The target is bacterial 2-C-methyl-D-erythritol 4-phosphate cytidylyltransferase.

Target sequence: MGRSTKKQFLSIGSKPILAYTLDVFDSINRVDRIILVIPRGWKRYCQKEIIEKYRYRKEIEIISGGARRQDSVACGLALVSSDYEIVIIHDGVRPFVTRRMVIESIARARKFGACVVAVPVSDTVKMVNSRGVIERTLPRECLWRVQTPQTFRFSLIKKAYAKALKDKFYGTDDAQLVERMNKPVKVISGDYRNIKITTKEDLILAETLLSGVAER

Starting nanobody, numbered sequentially along the chain: QVQLVESGGGLVQAGGSLRLSCAASGRNVSFLLLGWFRQAPGKERDIVAAIFLIGDTTYYADSVKGRFTISRDNAKNTVYLQMNSLKPEDTAVYYCNANYVYDGDSDFLDSWGQGTQVTVSS

Here is the predicted structure of the unmutated complex.
């Protein structure tokens, strides 16, 4: 993965990707506070061109992140007071998250401690060796593609991040940090439209999804 | 990776002007965002101006609006920051930043220059 990119500030339709993502979380009564972790140097832009311009109702705190995604999440977690029970970790570049995903995630994390939004793998998945040769086909019916939100009891995710820091471990997502403590993580059905916008092709798809071409 | 090299910094008296240049090295790239940031001693790095090539818009921080102009020369892969009516508060290291993608590639990439010092004396 390259260095942190500013993809969330790129526009689709009429406004920045991040603004669409914030619309969803701002609309949910059960979300009390938003901590927005932004690449260094972008705080004033974000405050002026996103927060003030789109006039969100909820308390939004903007902070600068770290070198990696896990470091940026750690920065945000450090600001969470013990008064909060549930933490939702979400990619700012997933603007098509639904209210159902968030609301269900809160309920499941309260009940089970941790959950992630995911979709079943649709393509056959192969394990390939360093020489580019297929070693085996994985059992697709047991495989899921993980998305965000990833939602946790605060006490649990705080311990997971502390352990990862002590062990100098970097995971591929937040759930992995909980898994390494031998704690269960539940799966919630996501949506194939809940894409992470990371490529030029994703921008084109996002424009189509936003226009509602499939809903005439 | 795209390399960015800033030039044009230096010492100037208040009220003066400087023009910063940022040369982008690299072929077969499409730029998505080109920007200038600055960092004064003891302060966080902060955006000064940016060109969003998608949507063809520009942004200026309130502290520089009307005094600074960002522009681009596509033929030379160079981005400029014209700084007029300079104030001592503009003293900082100025950094160039680009977001881009290589032709035929899908992943967005990010590059920073090494910075150029601007010092505005009273």
């Amino acid at each position: 993965m390259g260095r942190s990119t500013k993809k969330q500030f790129l526009s689709i339709g009429s406004k920045p990707i991040l603004a669409y993502t914030l619309d969803v979380f701002d609309s949910i009564n059960r979300v009390d506070r938003i901590i927005l972790v932004i690449p260094r140097g972008w705080k004033r832009y974000c405050q002026k061109e996103i927060i003030e311009k789109y006039r969100y109702r909820k308390e939004i705190e903007i902070i600068s992140g770290g070198a990696r995604r896990q470091d940026s999440v750690a920065c945000g977690l450090a600001l969470v007071s013990s008064d909060y029970e549930i933490v939702i970790i979400h990619d700012g570049v997933r603007p098509f998250v639904t209210r159902r995903m968030v609301i269900e995630s809160i309920a499941r994390a309260r009940k089970f401690g941790a959950c992630v939004v995911a979709v079943p793998v649709s393509d056959t998945v192969k394990m390939v060796n360093s020489r580019g040769v297929i070693e085996r086909t994985l059992p697709r019916e047991c495989l899921w593609r993980v998305q965000t939100p990833q939602t946790f009891r605060f006490s649990l995710i705080k311990k997971a991040y502390a352990k990862a820091l002590k062990d100098k471990f970097y995971g591929t997502d937040d759930a992995q940090l909980v898994e390494r403590m031998n704690k269960p993580v539940k799966v919630i059905s996501g949506d194939y439209r809940n894409i992470k916008i990371t490529t030029k092709e994703d921008l084109i798809l996002a424009e189509t999804l936003l226009s509602g071409v499939a809903e005439r | 990776q795209v390399q960015l090299v800033e030039s044009g910094g230096g010492l100037v008296q208040a009220g003066g002007s400087l023009r910063l240049s940022c040369a982008a090295s690299g072929r077969n790239v499409s730029f998505l965002l080109l920007g200038w940031f600055r960092q004064a001693p003891g302060k966080e790095r902060d955006i000064v101006a940016a060109i969003f090539l998608i949507g063809d818009t520009t942004y200026y921080a309130d502290s520089v609006k009307g005094r600074f102009t960002i522009s681009r020369d596509n033929a030379k892969n160079t981005v400029y920051l014209q700084m007029n009516s300079l104030k001592p508060e503009d003293t900082a290291v100025y950094y160039c930043n680009a977001n881009y993608v290589y032709d035929g590639d899908s992943d967005f990439l990010d590059s920073w220059g090494q910075g150029t010092q601007v010092t505005v004396s009273s």

All structures here are computed models, and the binding outcomes drawn from them are predictions, not measurements.

How does the binder fare with proline in place of Asn99 and glutamate in place of Asp105? In CDR3, Asn99 rests against the target's Lys6, and Asp105 grazes its Lys200.

Result: The mutant is inferior by the score and cannot be placed reliably on the target. Proline may constrain the loop awkwardly, though its effect is not isolated.

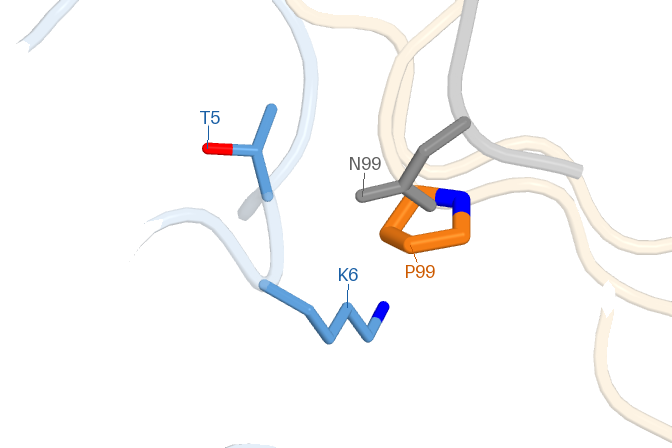
Proline at 99, overlaid on the earlier pose near target Thr5 and Lys6, with the old side chain gray, the new one orange and target residues blue. These views use one predicted model apiece and draw its polar contacts as dashes; the text counts only contacts that most of the models share.

What happens with tyrosine in place of Phe108 and glycine in place of Asp110? Phe108 lies against the target's Lys7, Thr198, Thr199, Lys200 and Leu203, while Asp110 forms a salt bridge with its Lys6.

Result: The pair is predicted to be very harmful, leaving no dependable binding mode. Glycine removes the charge that pairs with Lys6, and tyrosine's hydroxyl may fit poorly.

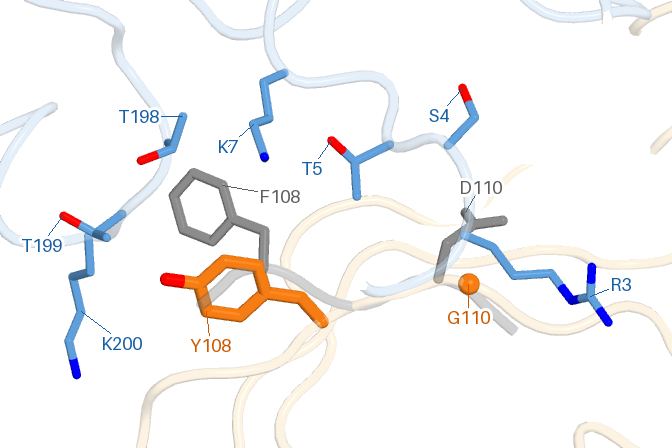
Tyrosine at 108 and glycine at 110, overlaid near target Ser4, Lys7 and Thr199.

What about leucine in place of both Phe52 and Phe108? Phe52, in CDR2, meets the target's Trp42 and Tyr45, and Phe108 occupies the patch around its Lys7 and Thr199.

Result: This mutant underperforms badly in silico, with no trustworthy placement. Both sites stay hydrophobic, so size or shape probably matters at one or both.

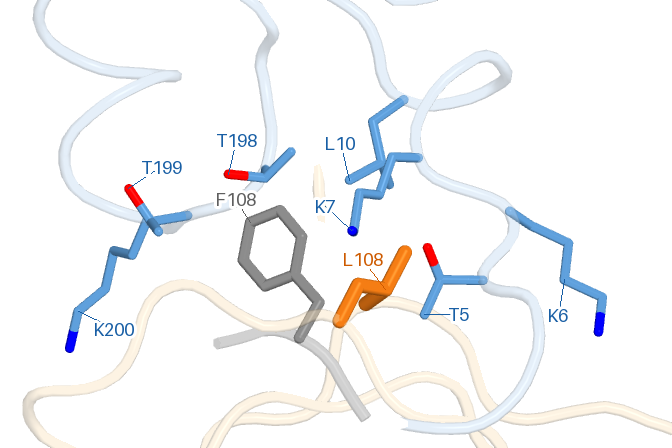
Leucine at 108, overlaid near target Lys7, Thr198 and Thr199.

How does the binder respond to glutamine in place of Leu33 and leucine in place of Phe52? Leu33, in CDR1, touches the target's Trp42, as does Phe52, which also reaches Tyr45.

Result: Binding is predicted to weaken greatly, and the model finds no convincing complex. A polar amide and a smaller side chain likely cover the target's aromatic rings less well.

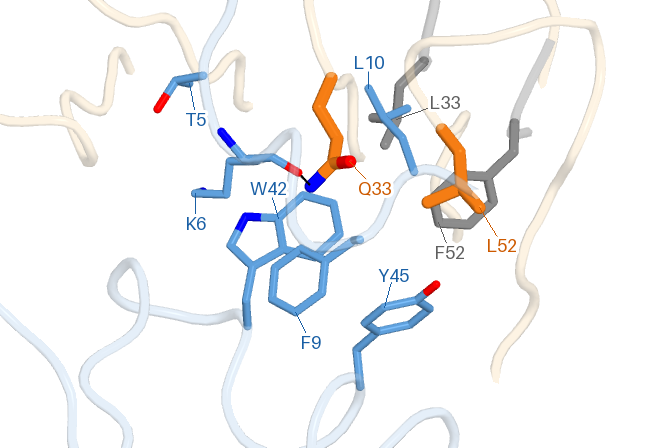
Glutamine at 33 and leucine at 52 near target Trp42 and Tyr45.

What comes of glutamate in place of Asp105 and isoleucine in place of Phe108? Asp105 brushes the target's Lys200, and Phe108 spans its Lys7, Thr198 to Lys200, and Leu203.

Result: The mutant is far superior by the score and becomes the incumbent. Glu105 makes a backbone hydrogen bond to Lys200. Ile108 lets go of Lys200, keeps the other neighbors and bonds backbone to backbone with Thr198. The binder's Leu32 and Leu33 now reach target Leu10, and Phe52 reaches target Phe9. A compact, branched residue may let the binder settle closer, although the substitutions share the credit.

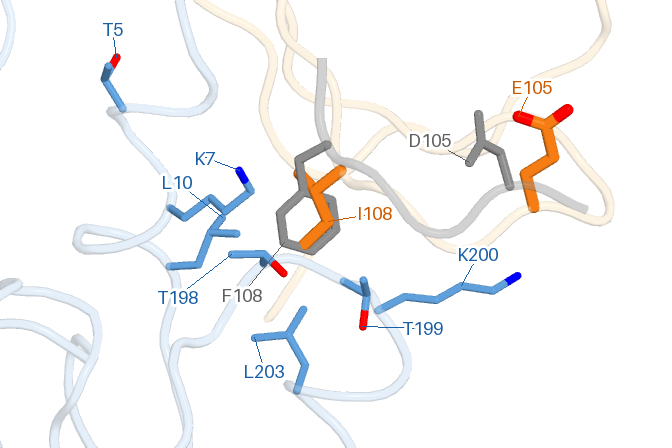
Isoleucine at 108 and glutamate at 105 near target Lys7, Thr198, Lys200 and Leu203.

How does the incumbent take leucine in place of Phe52 and valine in place of Ile108? Phe52 contacts the target's Phe9, Trp42 and Tyr45, while Ile108 contacts its Lys7, Thr198, Thr199 and Leu203.

Result: It underperforms heavily in silico and loses any credible pose. Both side chains shrink, perhaps leaving gaps. Leucine at 52 has now accompanied repeated large setbacks, though never alone.

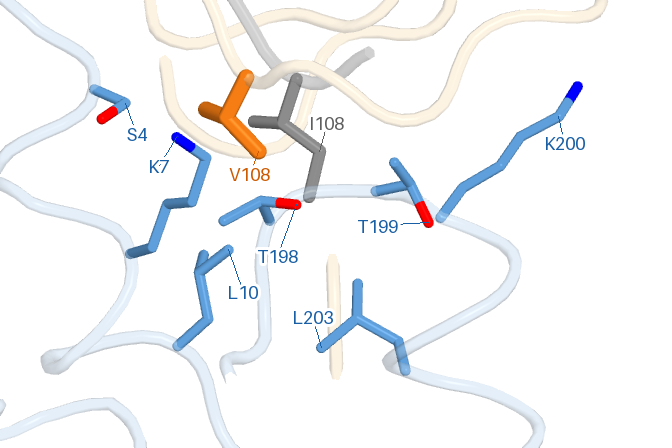
Valine at 108, overlaid near target Lys7, Thr199 and Leu203.

What follows from valine in place of Ser106 and serine in place of Ile108? Ser106 touches the target's Thr199 and hydrogen-bonds with its Glu201 and Lys200 backbone, while Ile108 lies between its Lys7 and Leu203.

Result: These substitutions are predicted to be very harmful, and the binder's position becomes uncertain. Valine has no hydroxyl to offer Glu201, and serine offers little nonpolar surface, so either could be responsible.

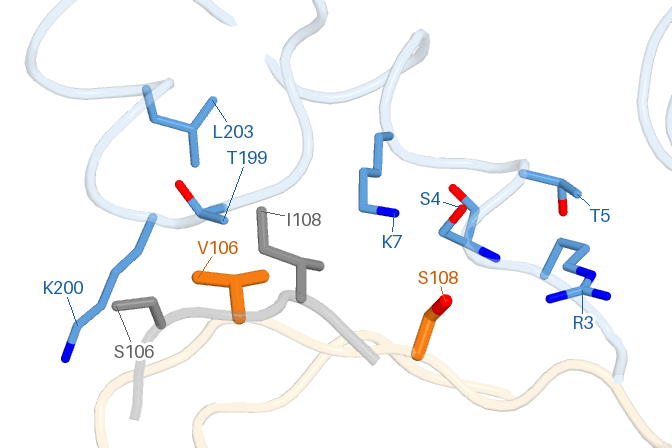
Serine at 108 and valine at 106, overlaid near target Lys7, Thr199 and Lys200.

What is the effect of valine in place of Glu105 and tryptophan in place of Asp110? Glu105 has a backbone hydrogen bond to the target's Lys200, and Asp110 touches its Ser4 and pairs with Lys6.

Result: The mutant is far inferior by the score, without a reliable complex. Trading acids for hydrophobic residues probably suits this lysine-rich surface poorly.

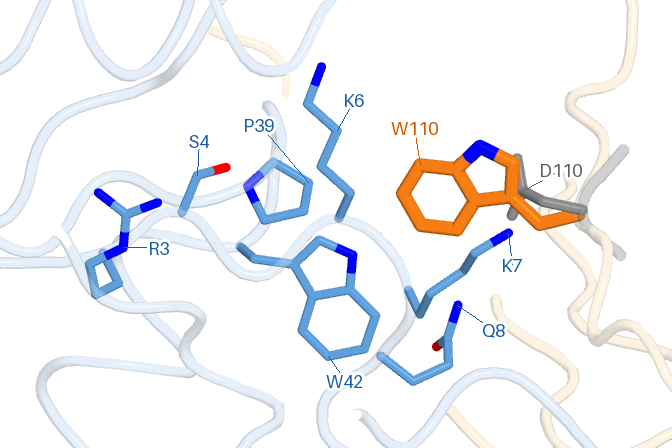
Tryptophan at 110 near target Arg3, Ser4 and Lys6.

How do valine in place of Tyr59 and glutamate in place of Val101 fare? Tyr59, in CDR2, leans on the target's Tyr45 and Glu49, and Val101, in CDR3, on its Lys200.

Result: Predicted binding weakens sharply, and the pose shifts. Val59 meets Trp42 and Tyr45, while Glu101 finds no lasting partner. The binder's Leu32 and Leu33 leave target Leu10, and its Asp62 approaches the like-charged target Glu49. The original side chains may help hold the binder's orientation.

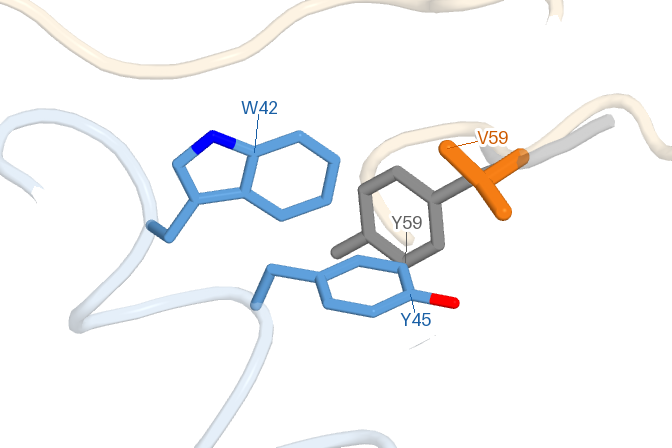
Valine at 59 near target Trp42 and Tyr45, with the old binder overlaid on the new pose.

What about tyrosine in place of Leu32 and glutamate in place of Asp107? Leu32, in CDR1, touches the target's Leu10, and Asp107 skims its Thr198 and Thr199.

Result: This mutant outperforms the incumbent in silico and replaces it. Tyr32 keeps Leu10 and adds Leu203, while Glu107 keeps the light threonine contacts and just reaches target Arg3. The ring's broader coverage and the longer acid's reach could both contribute.

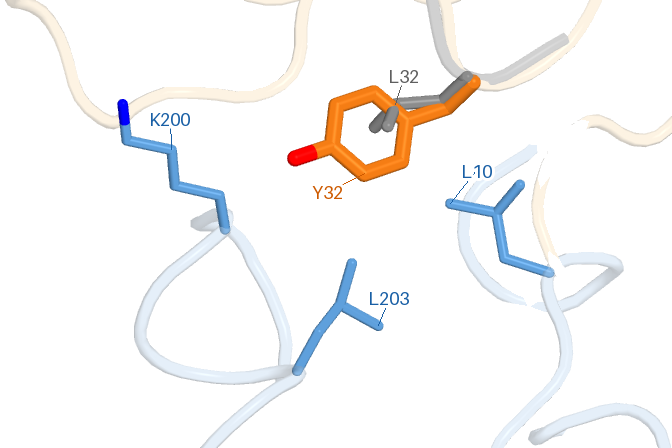
Tyrosine at 32 near target Leu10, Lys200 and Leu203.

What happens with glutamate in place of Gly55 and aspartate in place of Asn99? Gly55, in CDR2, has no regular partner, and Asn99 now only grazes the target's Lys6.

Result: The pair is predicted to strengthen binding and is carried forward. Glu55 hydrogen-bonds to target Ser11. Asp99 hydrogen-bonds to target Ser4 and forms a salt bridge with Lys6, which also gains a hydrogen bond from the binder's Asn97. These polar links apparently outweigh the contacts lost by Phe52 with target Phe9 and Ile54 with Ser11.

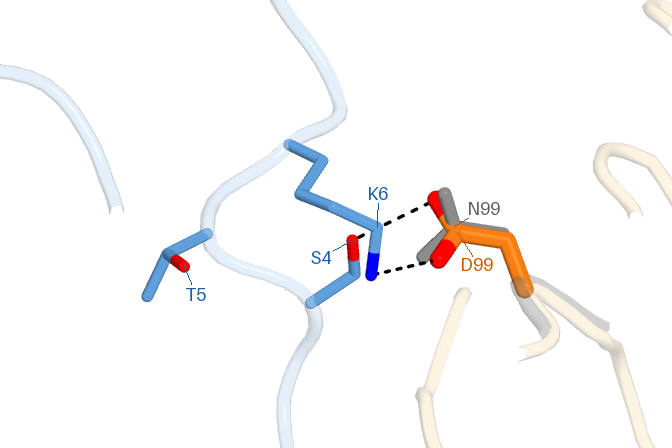
Aspartate at 99 near target Ser4, Thr5 and Lys6.

How does the binder do with phenylalanine in place of Tyr32 and glutamine in place of Leu109? Tyr32 rests on the target's Leu203, and Leu109, in CDR3, on its Gly2 and Arg3.

Result: The mutant is inferior by the score. Phe32 keeps Leu203 and adds target Lys200, but Gln109 makes no sustained contact. The binder also loses Glu107's salt bridge with Arg3 and Asp110's contact with target Ser4, suggesting that Leu109 steadies the target's N-terminal segment.

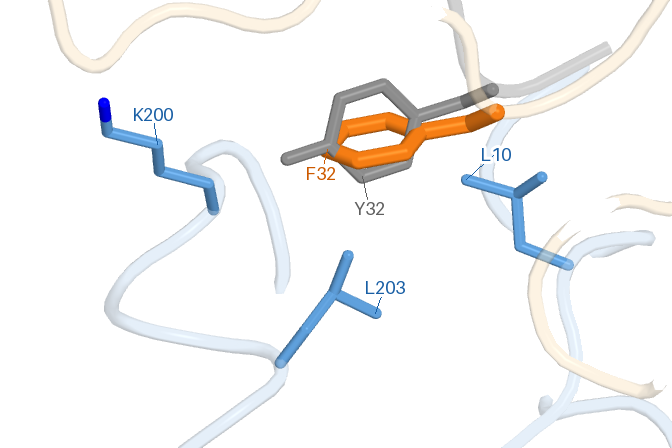
Phenylalanine at 32 near target Leu10, Lys200 and Leu203.

What comes of lysine in place of Asp99 and glutamate in place of Asp110? Both aspartates contact the target's Ser4 and form salt bridges with its Lys6, and Asp110 also bonds backbone to backbone with its Gly2.

Result: The change is predicted to be very harmful, and no well-defined complex emerges. Lysine probably repels Lys6, while glutamate, though still acidic, may be too long.

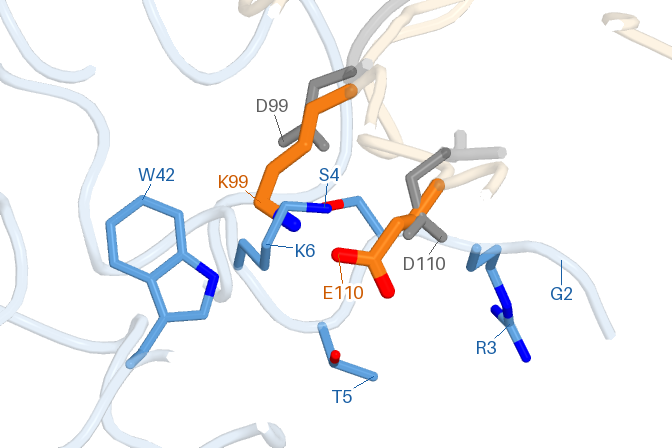
Glutamate at 110 and lysine at 99, overlaid near target Gly2, Ser4 and Lys6.

What follows from glycine in place of Ser106 and glutamine in place of Leu109? Ser106 engages the target's Thr199, Lys200 and Glu201, and Leu109 covers its Gly2 and Arg3.

Result: This mutant underperforms by a wide margin in silico. Gly106 retains only the backbone bond to Lys200, and Gln109 again disengages. The binder's framework residue Glu44 also loses its salt bridge with target Lys43. Despite some gains elsewhere, CDR3 seems to lose its grip on both sides.

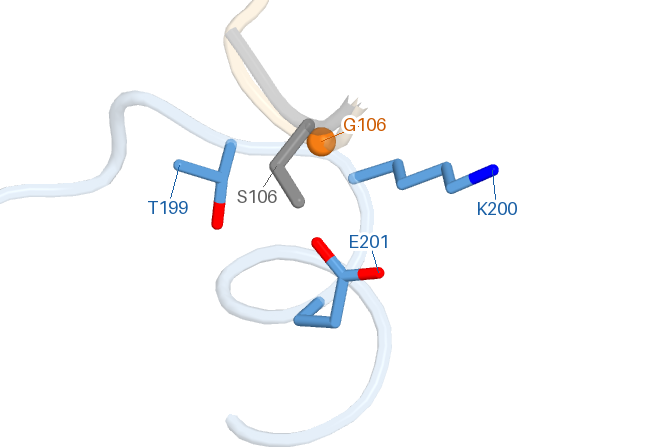
Glycine at 106 near target Thr199, Lys200 and Glu201.

What is the effect of arginine in place of Tyr32 and phenylalanine in place of Tyr59? Tyr32 touches the target's Leu203, and Tyr59 its Tyr45 and Glu49.

Result: Binding is predicted to weaken greatly. Phe59 keeps its neighbors and adds target Lys48, but Arg32 only brushes Leu203 and target Lys200. The binder's Ile108 loses Leu203 and its backbone bond to target Thr198. Arginine is the likelier culprit, as it brings positive charge toward a lysine.

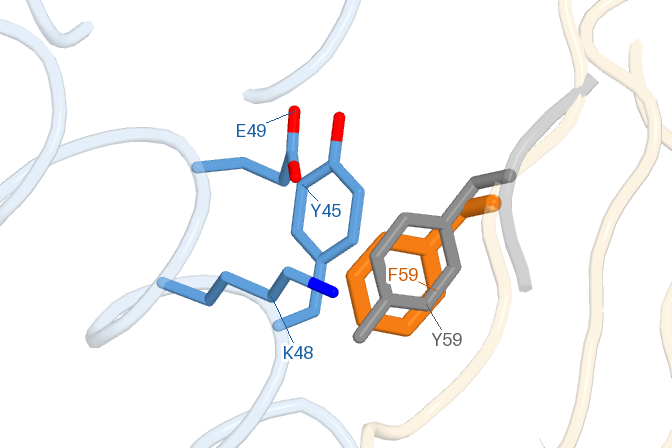
Phenylalanine at 59 near target Tyr45, Lys48 and Glu49.

How do arginines in place of Tyr32 and Glu107 fare? Tyr32 lies on the target's Leu203, and Glu107 forms a salt bridge with its Arg3.

Result: By the score, the mutant is far inferior. Arg32 sits against target Lys200, Arg107 gives up Arg3 and merely skims target Thr199, and the binder's Ile108 loses Leu203. Added positive charge plausibly conflicts with this basic region.

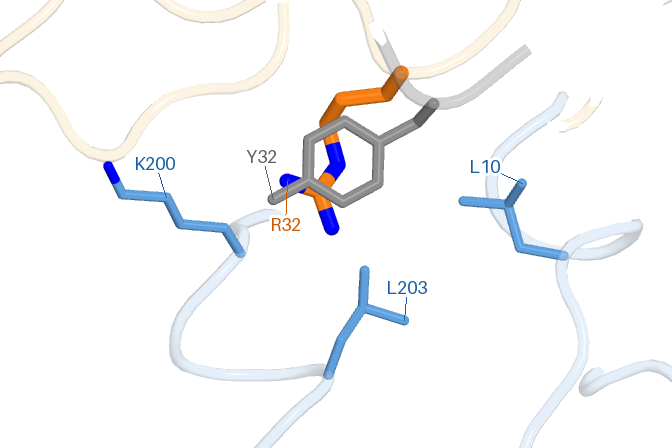
Arginine at 32 near target Leu10, Lys200 and Leu203.

What about glutamine in place of Ser106 and histidine in place of Asp110? Ser106 hydrogen-bonds to the target's Glu201 and Lys200 backbone, while Asp110 engages its Gly2, Ser4 and Lys6.

Result: The pair is predicted to be very harmful. Gln106 keeps the backbone bond but touches Glu201 without hydrogen-bonding. His110 contacts target Arg3 and bonds to Ser4's backbone, yet loses the Gly2 bond and Lys6 salt bridge. Mere contact seems a poor replacement for these specific pairings.

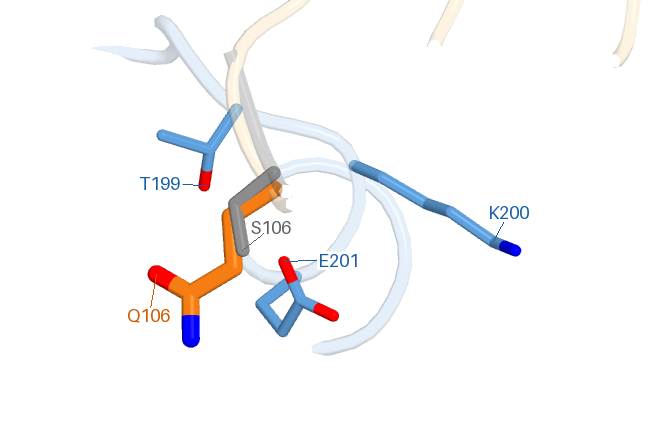
Glutamine at 106 near target Thr199, Lys200 and Glu201.

What happens with isoleucine in place of Leu33 and arginine in place of Ile54? Leu33 contacts the target's Trp42, and Ile54, in CDR2, lightly touches its Ser11 and Leu203.

Result: The mutant outperforms the incumbent in silico and succeeds it. Ile33 spans Trp42 and target Leu10. Arg54 hydrogen-bonds to Ser11's backbone, lies along Leu203 and forms a salt bridge with target Glu207. The binder's Phe52 regains target Phe9, though Ile108 loses Leu203 and its bond to target Thr198. Arginine probably suits this site because an acidic partner is within reach, but its contribution is not isolated.

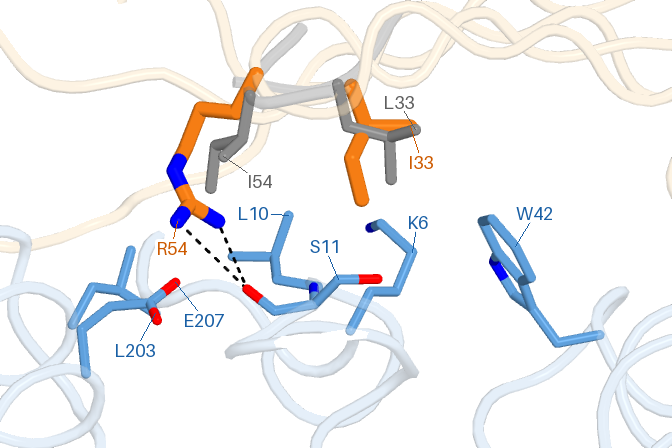
Isoleucine at 33 and arginine at 54 near target Leu10, Ser11, Trp42 and Glu207.

This last mutant is the best overall, far superior to the start by the score and with a confidently modeled interface. It carries the new residues Tyr32, Ile33, Arg54, Glu55, Asp99, Glu105, Glu107 and Ile108.

Final sequence: QVQLVESGGGLVQAGGSLRLSCAASGRNVSFYILGWFRQAPGKERDIVAAIFLREDTTYYADSVKGRFTISRDNAKNTVYLQMNSLKPEDTAVYYCNADYVYDGESEILDSWGQGTQVTVSS

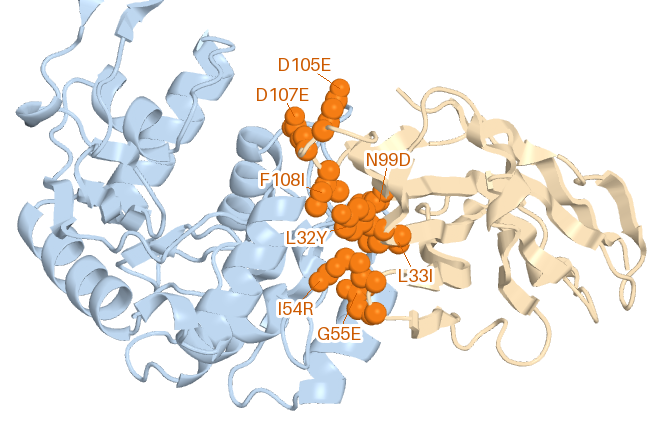
The final complex, with the target pale blue, the binder pale orange and side chains that differ from the start as orange spheres.

The predictions favor hydrophobic and aromatic cover over the target's Phe9, Leu10, Trp42, Tyr45 and Leu203, supplied by the binder's Tyr32, Ile33, Phe52 and Tyr59. Framework residues, never varied here, complete the site: Phe37 and Ile47 meet Trp42, while Glu44, Asp46 and Asp62 pair with target Lys43, Arg44 and Lys48.

In CDR3, they favor aspartates at 99 and 110 for the target's Lys6, glutamate at 107 for its Arg3, and a small hydroxyl at 106 for its Glu201. Nonpolar Val101, Ile108 and Leu109 lie against target Lys200, Lys7 and Arg3 respectively, and Glu105 bonds with Lys200. In CDR2, they favor glutamate at 55 beside target Ser11 and arginine at 54, where it reaches target Glu207.

The predictions disfavor positive charge at binder positions 32, 99 and 107, smaller side chains at 52, 59 and 108 than those in the final design, glutamine at 109, and replacing Ser106 or Asp110. Because every mutant pairs two substitutions, these preferences remain inferences.